# Shaping a minibinder for YagA, step by step

The target is YagA, a protein from Enterobacterales. The sequence used here may represent just one domain.

Target sequence: MKVLTFKNDTVSVGDVFVSSWGYEQTNVTFYQVLSVHGKKTVTVREIRANSEYTDSMVGFKTPVLNDFTGECFKRQIKDFGDELAIKIEDFETAYKTLPEEKHRFSSYY

The starting design is an 88-residue minibinder: QAFLVRVRVNGKVVERKNAPPDGDNIVVYFTYDEGETYRATATITENDDGTFTATVTVVDENDVEYEATATAYRKDDQPFLDVDVTIQ

Computed backbone of the complex, before any changes:
């Protein structure tokens, strides 16, 4: 099985990346690696999330592995040293996360 | 140009967010130890030489301030904002 190797971490099929972005609100989106290519290229696809609310508009999200949505796409891994990331859009960067980590989201602030 | 913001409480990362500035400010909310929500408000100025000067205020829901520092920098053309908070 092919594994991408970086300075302090690796990327394998099934690994999860999470983006968190926004001005006041915080949007959280998960992406799962479908395949790896070359030295730093992955094919990823969005996966659905479980939401656990702590308030009416605030909570934590965790990924639902293999629960894919949308289309897959290719990205190159950026190695920032202490984290690996992929750029989704100009304002949205996703970083490698463990699937059990909770990520704060908010619809209001 | 959105910053990758990392908030550390007592040395441990509790929040990561890709946050575009609104004017000179970035506001990030975070929770600590399943407790209340805190608000970090950072002011970032880009200097003429391309470096950043950053200050930050961190408050809880009662507007009580906590000791905090902010460091802004670029790594591989990606701006970062590190916020370090002490909560006892």
């Amino acid at each position: 099985m092919k594994v991408l190797t970086f300075k302090n971490d690796t990327v394998s099929v099934g690994d999860v990346f999470v983006s968190s972005w926004g001005y006041e609100q915080t949007n959280v989106t998960f992406y799962q690696v479908l395949s790896v290519h070359g030295k730093k290229t992955v094919t990823v696809r969005e996966i659905r999330a479980n939401s656990e609310y702590t308030d009416s508009m605030v909570g934590f999200k965790t990924p639902v592995l293999n629960d894919f949505t949308g289309e897959c796409f290719k990205r190159q891994i950026k190695d920032f040293g202490d984290e690996l990331a992929i750029k989704i859009e100009d304002f949205e960067t996703a970083y490698k996360t463990l699937p059990e980590e909770k990520h704060r989201f908010s619809s209001y602030y | 140009q959105a910053f990758l913001v990392r908030v550390r409480v007592n040395g441990k990362v509790v929040e990561r967010k890709n946050a575009p500035p609104d004017g000179d400010n970035i506001v990030v909310y975070f929770t600590y130890d399943e407790g209340e929500t805190y608000r970090a408000t950072a002011t970032i100025t880009e200097n003429d030489d391309g470096t950043f000067t950053a200050t930050v205020t961190v408050v809880d829901e009662n507007d009580v301030e906590y000791e905090a520092t902010a460091t802004a920098y670029r790594k591989d053309d990606q701006p970062f904002l590190d916020v370090d908070v002490t909560i006892q």

The site on YagA combines strands and loops. Target residues Ser20, Trp21 and Gly22 offer backbone groups for hydrogen bonding, Asp82 and Glu83 form an acidic patch, and Tyr23, Phe80, Phe91 and Tyr109 present aromatic surfaces. The binder meets this site mainly through its own strands.

Every gain and loss described here, like every structure, is a computational estimate and not a measurement. Each step makes substitutions in the template, meaning the best binder so far, and they are carried forward only if the variant is predicted to improve on it.

## Step 1: Positions 16 and 75

Changing arginine 16 and lysine 75 both to tryptophan is predicted to make the binder less potent at binding YagA.

In the template, Arg16 forms a salt bridge with target Glu83, and Lys75 hydrogen-bonds to the backbone of target Phe80. The variant has no reliable pose, but losing positive charge near an acidic loop is a plausible cost.

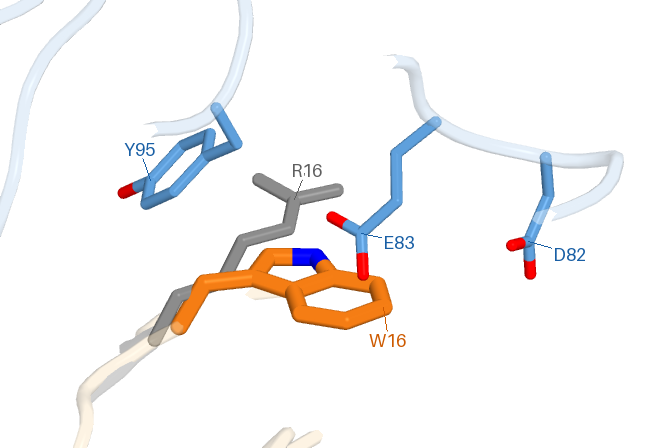
Arginine 16 to tryptophan, overlaid on the template's pose, with the old side chain gray, the new one orange, and target Asp82, Glu83 and Tyr95 blue. In every panel, a dashed line is a polar contact in that particular model; the description keeps to bonds found in a majority of the models.

## Step 2: Positions 6 and 18

Relative to the template, arginine 6 to tyrosine with asparagine 18 to tryptophan weakens the predicted association.

Binder Arg6 pairs with target Asp82 and Glu83, while Asn18 bonds backbone to backbone with target Ser20 and Gly22. Tyrosine cannot form salt bridges, and tryptophan may crowd the backbone pairing, though the variant cannot be placed with confidence.

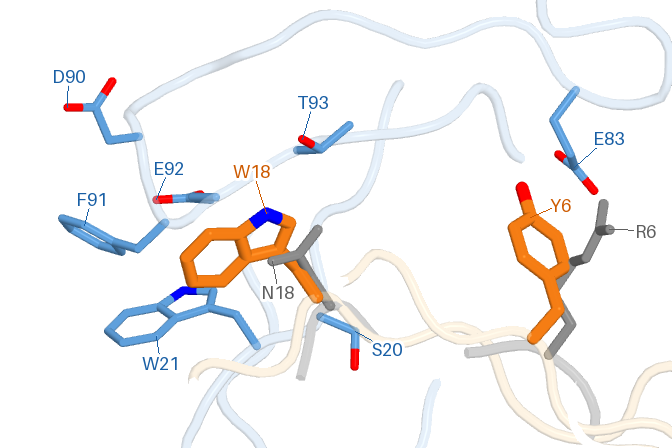
Asparagine 18 to tryptophan and arginine 6 to tyrosine, near target Ser20, Trp21 and Glu83.

## Step 3: Position 18

After asparagine 18 to leucine, the binder is expected to hold YagA more loosely than the template does.

Leucine is about the size of asparagine but lacks its amide. No dependable pose emerges, yet this lone substitution suggests that the spot beside target Trp21 needs polarity as well as fit.

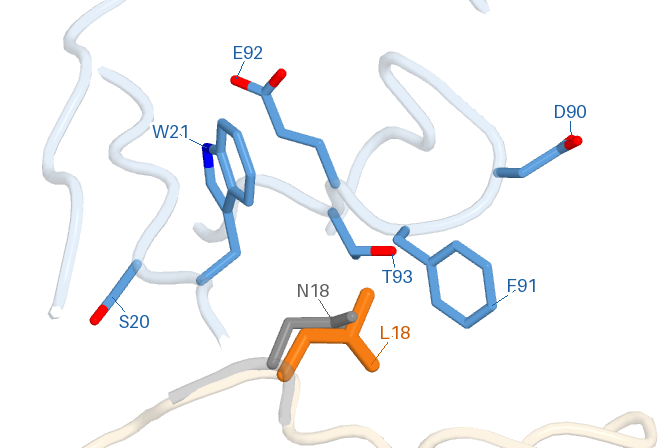
Asparagine 18 to leucine, among target Ser20, Trp21 and Thr93.

## Step 4: Positions 4 and 17

Changing leucine 4 and lysine 17 both to isoleucine lowers the binder's predicted potency.

Binder Leu4 rests against target Thr93. Lys17 hydrogen-bonds to target Thr26 and the backbone of Gly22, Tyr23 and Gln25. A hydrocarbon side chain cannot make such bonds, which may be why the variant finds no convincing pose.

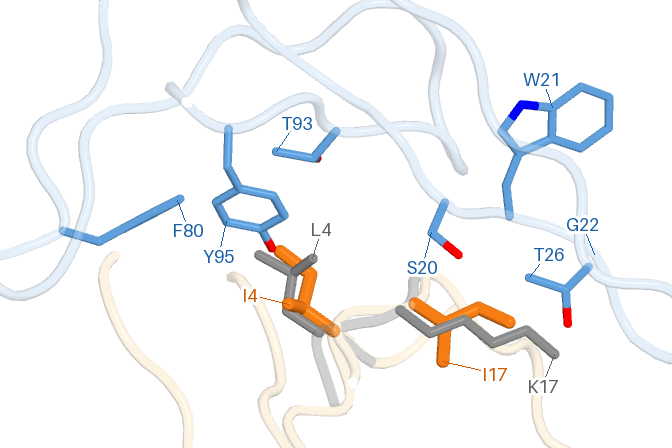
Lysine 17 and leucine 4 to isoleucine, with target Gly22, Thr26 and Thr93.

## Step 5: Positions 16 and 29

Compared with the template, changing arginine 16 and tyrosine 29 both to glutamate greatly weakens the computed association.

The variant's placement is uncertain. Glutamate at 16 would face target Glu83, probably turning attraction into repulsion, while position 29 trades a ring that lies against target Tyr109 for another negative charge.

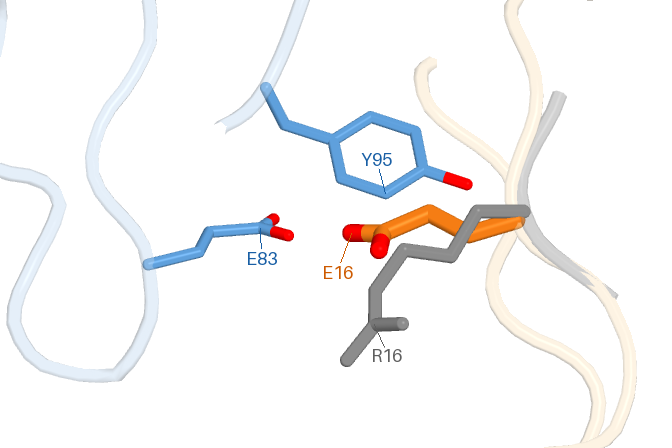
Arginine 16 to glutamate, overlaid on the template's pose beside target Glu83 and Tyr95.

## Step 6: Positions 17 and 76

After lysine 17 to serine and aspartate 76 to arginine, the modelled grip is far looser than the template's.

Serine is probably too short to reach lysine's hydrogen-bond partners. Binder Asp76 only grazes target Asp79 and Phe80, but without a trustworthy pose its share of the loss stays unknown.

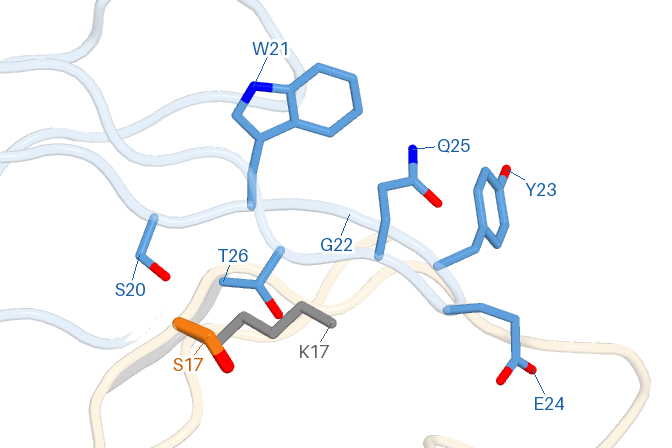
Lysine 17 to serine, beside the target stretch from Ser20 to Thr26.

## Step 7: Positions 20 and 29

Proline 20 to methionine with tyrosine 29 to alanine is predicted to render the binder more potent. Both enter the template.

Position 20 moves its contact from target Tyr23 to Phe91, a suitable partner for flexible, nonpolar methionine, and Ala29 still touches target Tyr109. Binder Asp22 now hydrogen-bonds to target Tyr23, and binder Val27 also meets Tyr109, although Arg16 and Lys17 give up some hydrogen bonding. Better packing may outweigh that loss, but neither substitution can be credited alone.

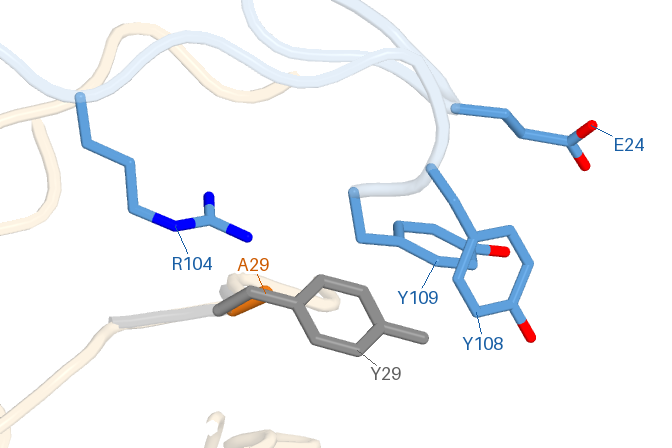
Tyrosine 29 to alanine, near target Arg104, Tyr108 and Tyr109.

## Step 8: Positions 15 and 75

Relative to the new template, glutamate 15 to aspartate with lysine 75 to glutamate sharply weakens the predicted association.

Position 15 loses only a glancing contact with target Arg104. Glu75 still lies against target Phe80 but loses the hydrogen bond to its backbone, and may be repelled by that acidic loop. Binder Lys17 also releases the backbone of target Gln25.

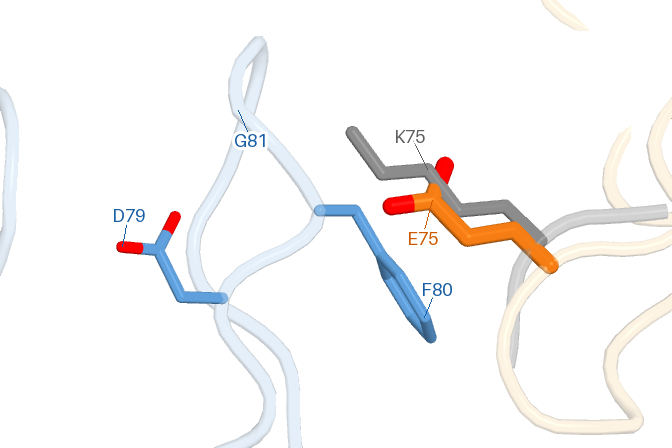
Lysine 75 to glutamate, beside target Asp79, Phe80 and Gly81.

## Step 9: Positions 17 and 75

After lysine 17 to glycine and lysine 75 to glutamate, the binder is expected to hold on far more loosely.

Glycine leaves no side chain to reach target Gln25 and Thr26, and glutamate cannot donate lysine's hydrogen bond to target Phe80. Disturbing both places plausibly explains the lack of a clear pose.

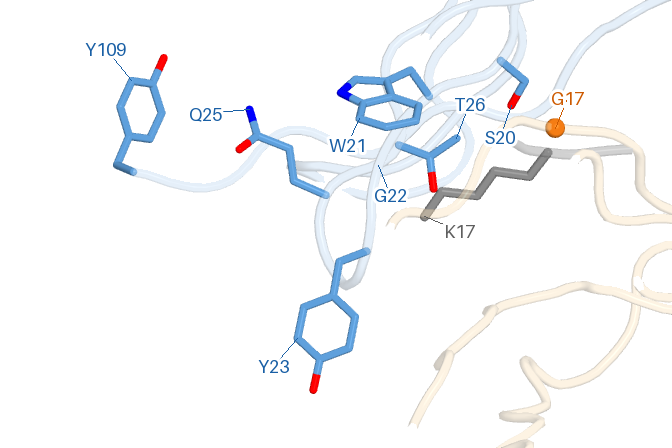
Lysine 17 to glycine, with target Trp21, Gln25 and Thr26.

## Step 10: Positions 18 and 27

Asparagine 18 to phenylalanine with valine 27 to isoleucine greatly reduces predicted potency.

Phe18 keeps the backbone pairing with target Ser20, but loses asparagine's additional bonds to the backbone of Ser20 and Thr93 and its contact with Trp21. Ile27 touches target Tyr109 as valine does, making the missing amide the likelier cause.

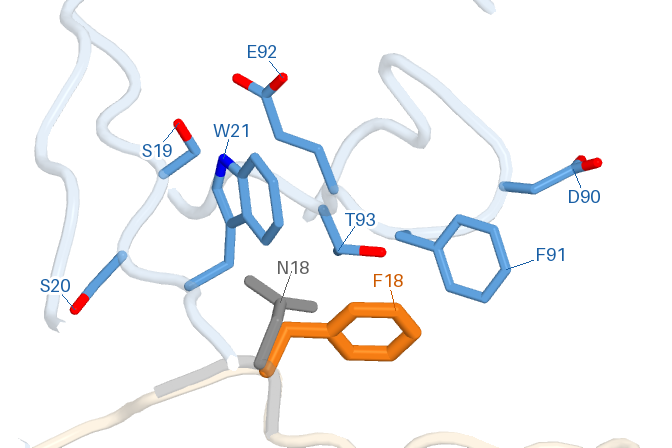
Asparagine 18 to phenylalanine, among target Ser20, Phe91, Glu92 and Thr93.

## Step 11: Position 31

Against the template, threonine 31 to methionine strengthens the computed association, and it is carried forward.

Threonine scarcely reaches target Phe60 and Arg104, whereas methionine settles against both. Its longer, nonpolar side chain appears to fill unused space. Binder Lys17 also regains its bond to the backbone of target Gly22.

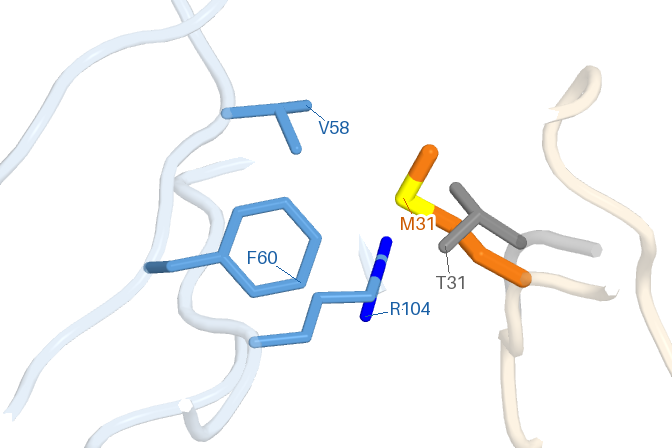
Threonine 31 to methionine, near target Val58, Phe60 and Arg104.

## Step 12: Positions 16 and 31

After arginine 16 to tryptophan and methionine 31 to arginine, the predicted hold is much looser than the template's.

Trp16 hydrogen-bonds to target Glu83 but cannot preserve the salt bridge. Arg31 still contacts target Phe60 and Arg104, now placing like charges together. Since packing survives at both positions, electrostatics may be responsible.

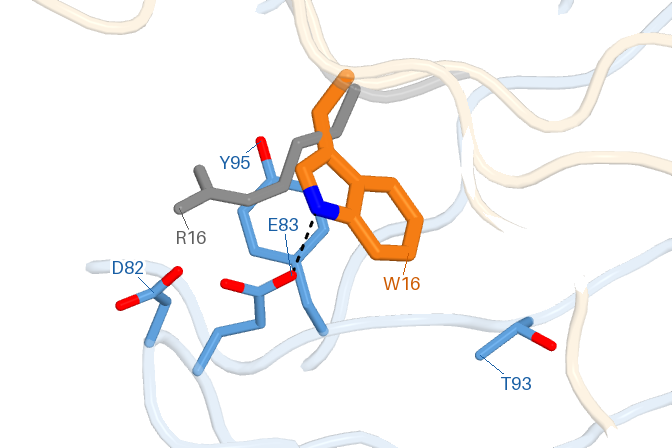
Arginine 16 to tryptophan, with target Glu83, Thr93 and Tyr95.

## Step 13: Positions 18 and 80

Asparagine 18 to glutamine with phenylalanine 80 to valine is predicted to leave the binder far less potent.

No reliable pose results. Glutamine's extra carbon may push the amide past its backbone partners. The binder's Phe80 leans on the target's own Phe80, an aromatic contact that valine would struggle to match.

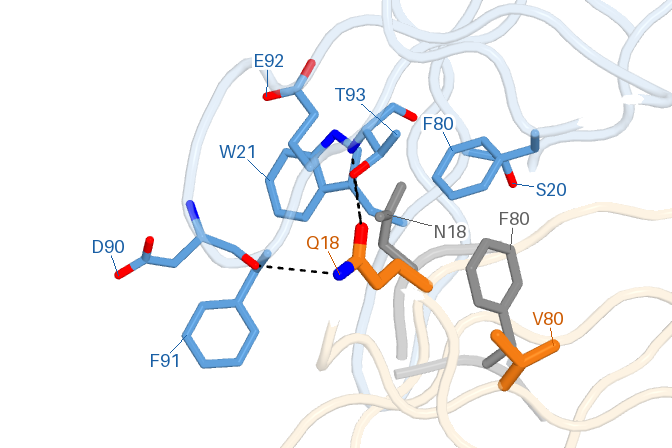
Asparagine 18 to glutamine and phenylalanine 80 to valine, with target Ser20, Phe80 and Thr93.

## Step 14: Position 17

Relative to the template, lysine 17 to arginine weakens the modelled association.

Arginine keeps the hydrogen bonds but loses close packing with target Trp21, Gly22 and Thr26, and brings its charge near target Arg104. Salt bridges from binder Arg6 to target Glu83 and binder Arg8 to target Asp82 also disappear. Positive charge alone seems insufficient without lysine's slimmer shape.

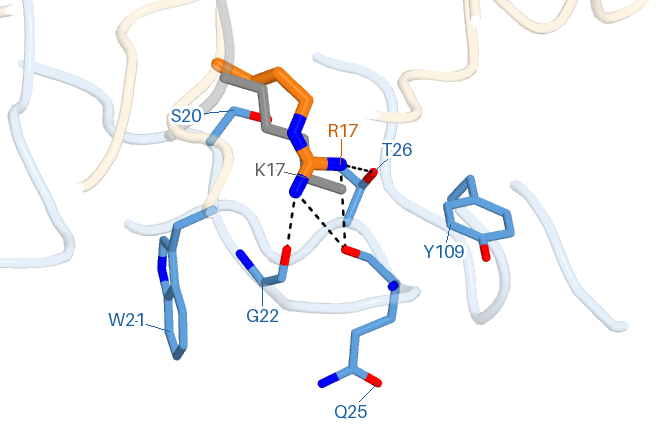
Lysine 17 to arginine, beside target Trp21, Gly22, Gln25 and Thr26.

## Step 15: Position 18

After asparagine 18 to aspartate, the binder is expected to grip less tightly than the template.

Aspartate preserves the shape and most contacts, including the backbone pairing, but loses the side-chain bond to the backbone of target Ser20. The missing donor probably matters, as may a negative charge beside target Glu92.

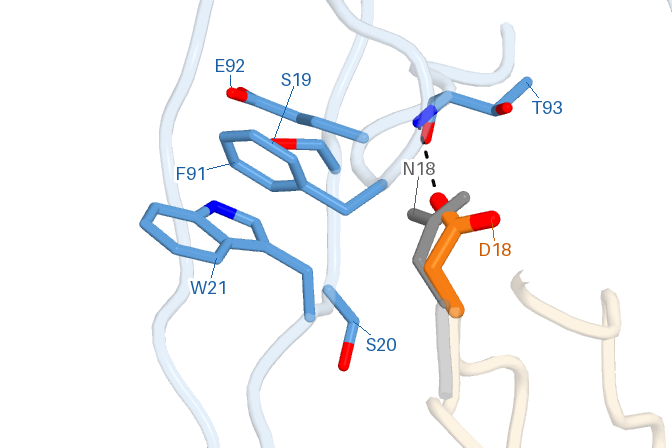
Asparagine 18 to aspartate, among target Ser20, Glu92 and Thr93.

## Step 16: Positions 29 and 75

Alanine 29 to aspartate with lysine 75 to tryptophan makes predicted potency much lower.

Asp29 loses contact with target Tyr109. Trp75 spreads across target Lys78, Phe80 and Lys87 but lacks lysine's hydrogen bond. The pose shifts, and binder Lys17 loses contacts with target Ser20, Trp21 and Gly22. New hydrogen bonds from binder Arg16 and Asn18 apparently do not compensate.

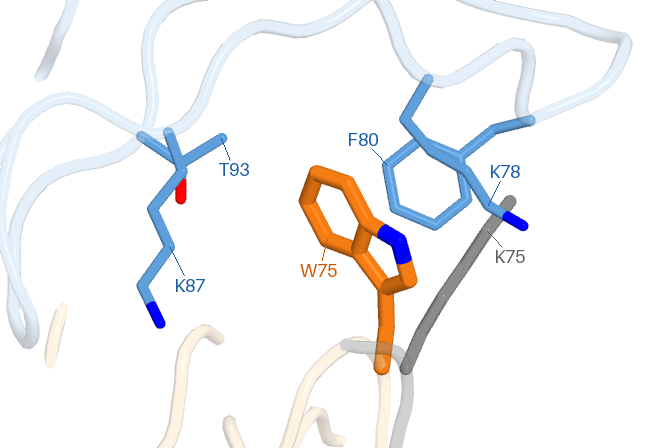
Lysine 75 to tryptophan, with the template overlaid on the new pose, near target Lys78, Phe80 and Lys87.

## Step 17: Positions 17 and 18

Compared with the template, lysine 17 to serine with asparagine 18 to tyrosine greatly weakens the predicted association.

In the template, these neighbours bond to target Ser20, Gly22, Gln25, Thr26 and Thr93. Shortening one and enlarging the other probably disrupts that network, though the resulting pose is too uncertain to inspect.

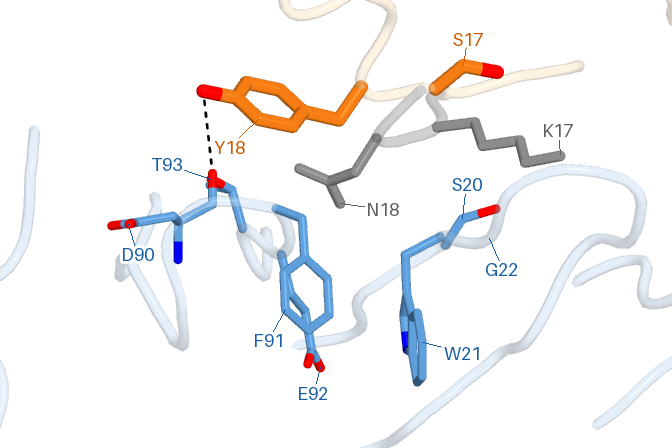
Asparagine 18 to tyrosine and lysine 17 to serine, with target Ser20, Gly22 and Thr93.

## Step 18: Positions 31 and 75

After methionine 31 to phenylalanine and lysine 75 to glutamate, the computed hold is far looser than the template's.

The rigid Phe31 touches target Arg104 but misses Phe60, and Glu75 again forfeits the bond to the backbone of target Phe80. Binder Val27 and Ala29 also leave target Tyr109. Either substitution could contribute.

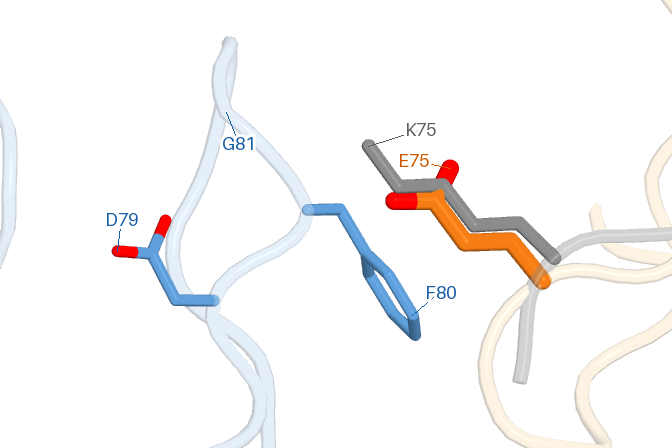
Lysine 75 to glutamate, near target Asp79, Phe80 and Gly81.

## Step 19: Positions 75 and 79

Lysine 75 to phenylalanine with proline 79 to leucine is predicted to render the binder more potent. Both are kept.

Phe75 gives up lysine's hydrogen bond but sets an aromatic ring against target Phe80. New hydrogen bonds join binder Arg16 to the backbone of target Asp82, and the backbone of binder Asp76 to target Lys78. Leu79 makes no lasting target contact, though replacing proline may relax its strand. The two contributions cannot be separated.

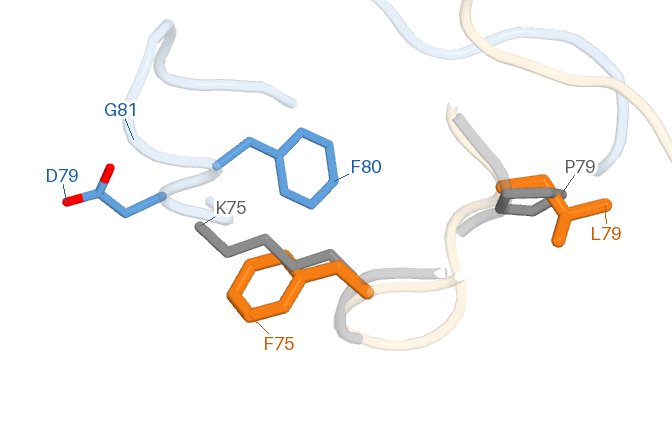
Lysine 75 to phenylalanine and proline 79 to leucine, beside target Asp79, Phe80 and Gly81.

## What YagA wants from a binder

The best design comes from step 19 and is predicted to bind far better than the start. It carries Met20, Ala29, Met31, Phe75 and Leu79.

Final sequence: QAFLVRVRVNGKVVERKNAMPDGDNIVVAFMYDEGETYRATATITENDDGTFTATVTVVDENDVEYEATATAYRFDDQLFLDVDVTIQ

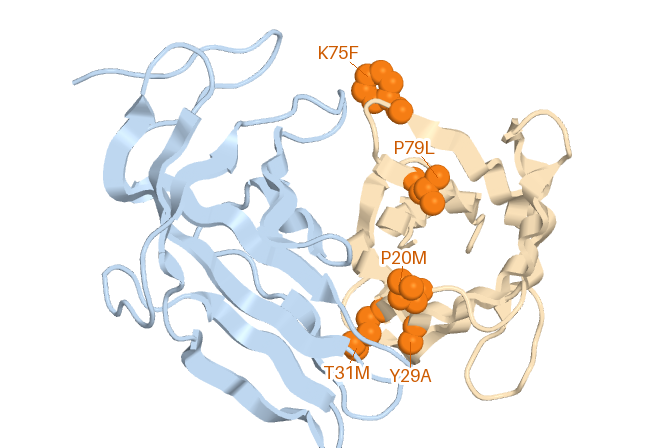
The final complex, with YagA pale blue, the binder pale orange, and side chains that differ from the start as orange spheres.

The predictions favor a precise polar centre on the binder: Lys17 reaching the target loop around Gly22 and Gln25, and Asn18 bridging target Ser20 and Thr93. Even close relatives, arginine at 17 and aspartate at 18, fare worse. Alongside them, binder arginines 6, 8 and 16 complement target Asp82 and Glu83.

Around that centre, the predictions favor nonpolar packing. The clearest case is flexible Met31 against target Phe60 and Arg104. Compact Val27 and Ala29 cover target Tyr109, while binder Phe75 and Phe80 meet target Phe80. Ala29 and Phe75 are supported only in combination with Met20 and Leu79, respectively.

The same predictions argue against replacing binder Lys17 or Asn18. More tentatively, since the evidence comes from paired substitutions, they discourage removing the positive charge at 6 or 16, placing acids at 16, 29 or 75, and using arginine or phenylalanine at 31 or tryptophan at 75.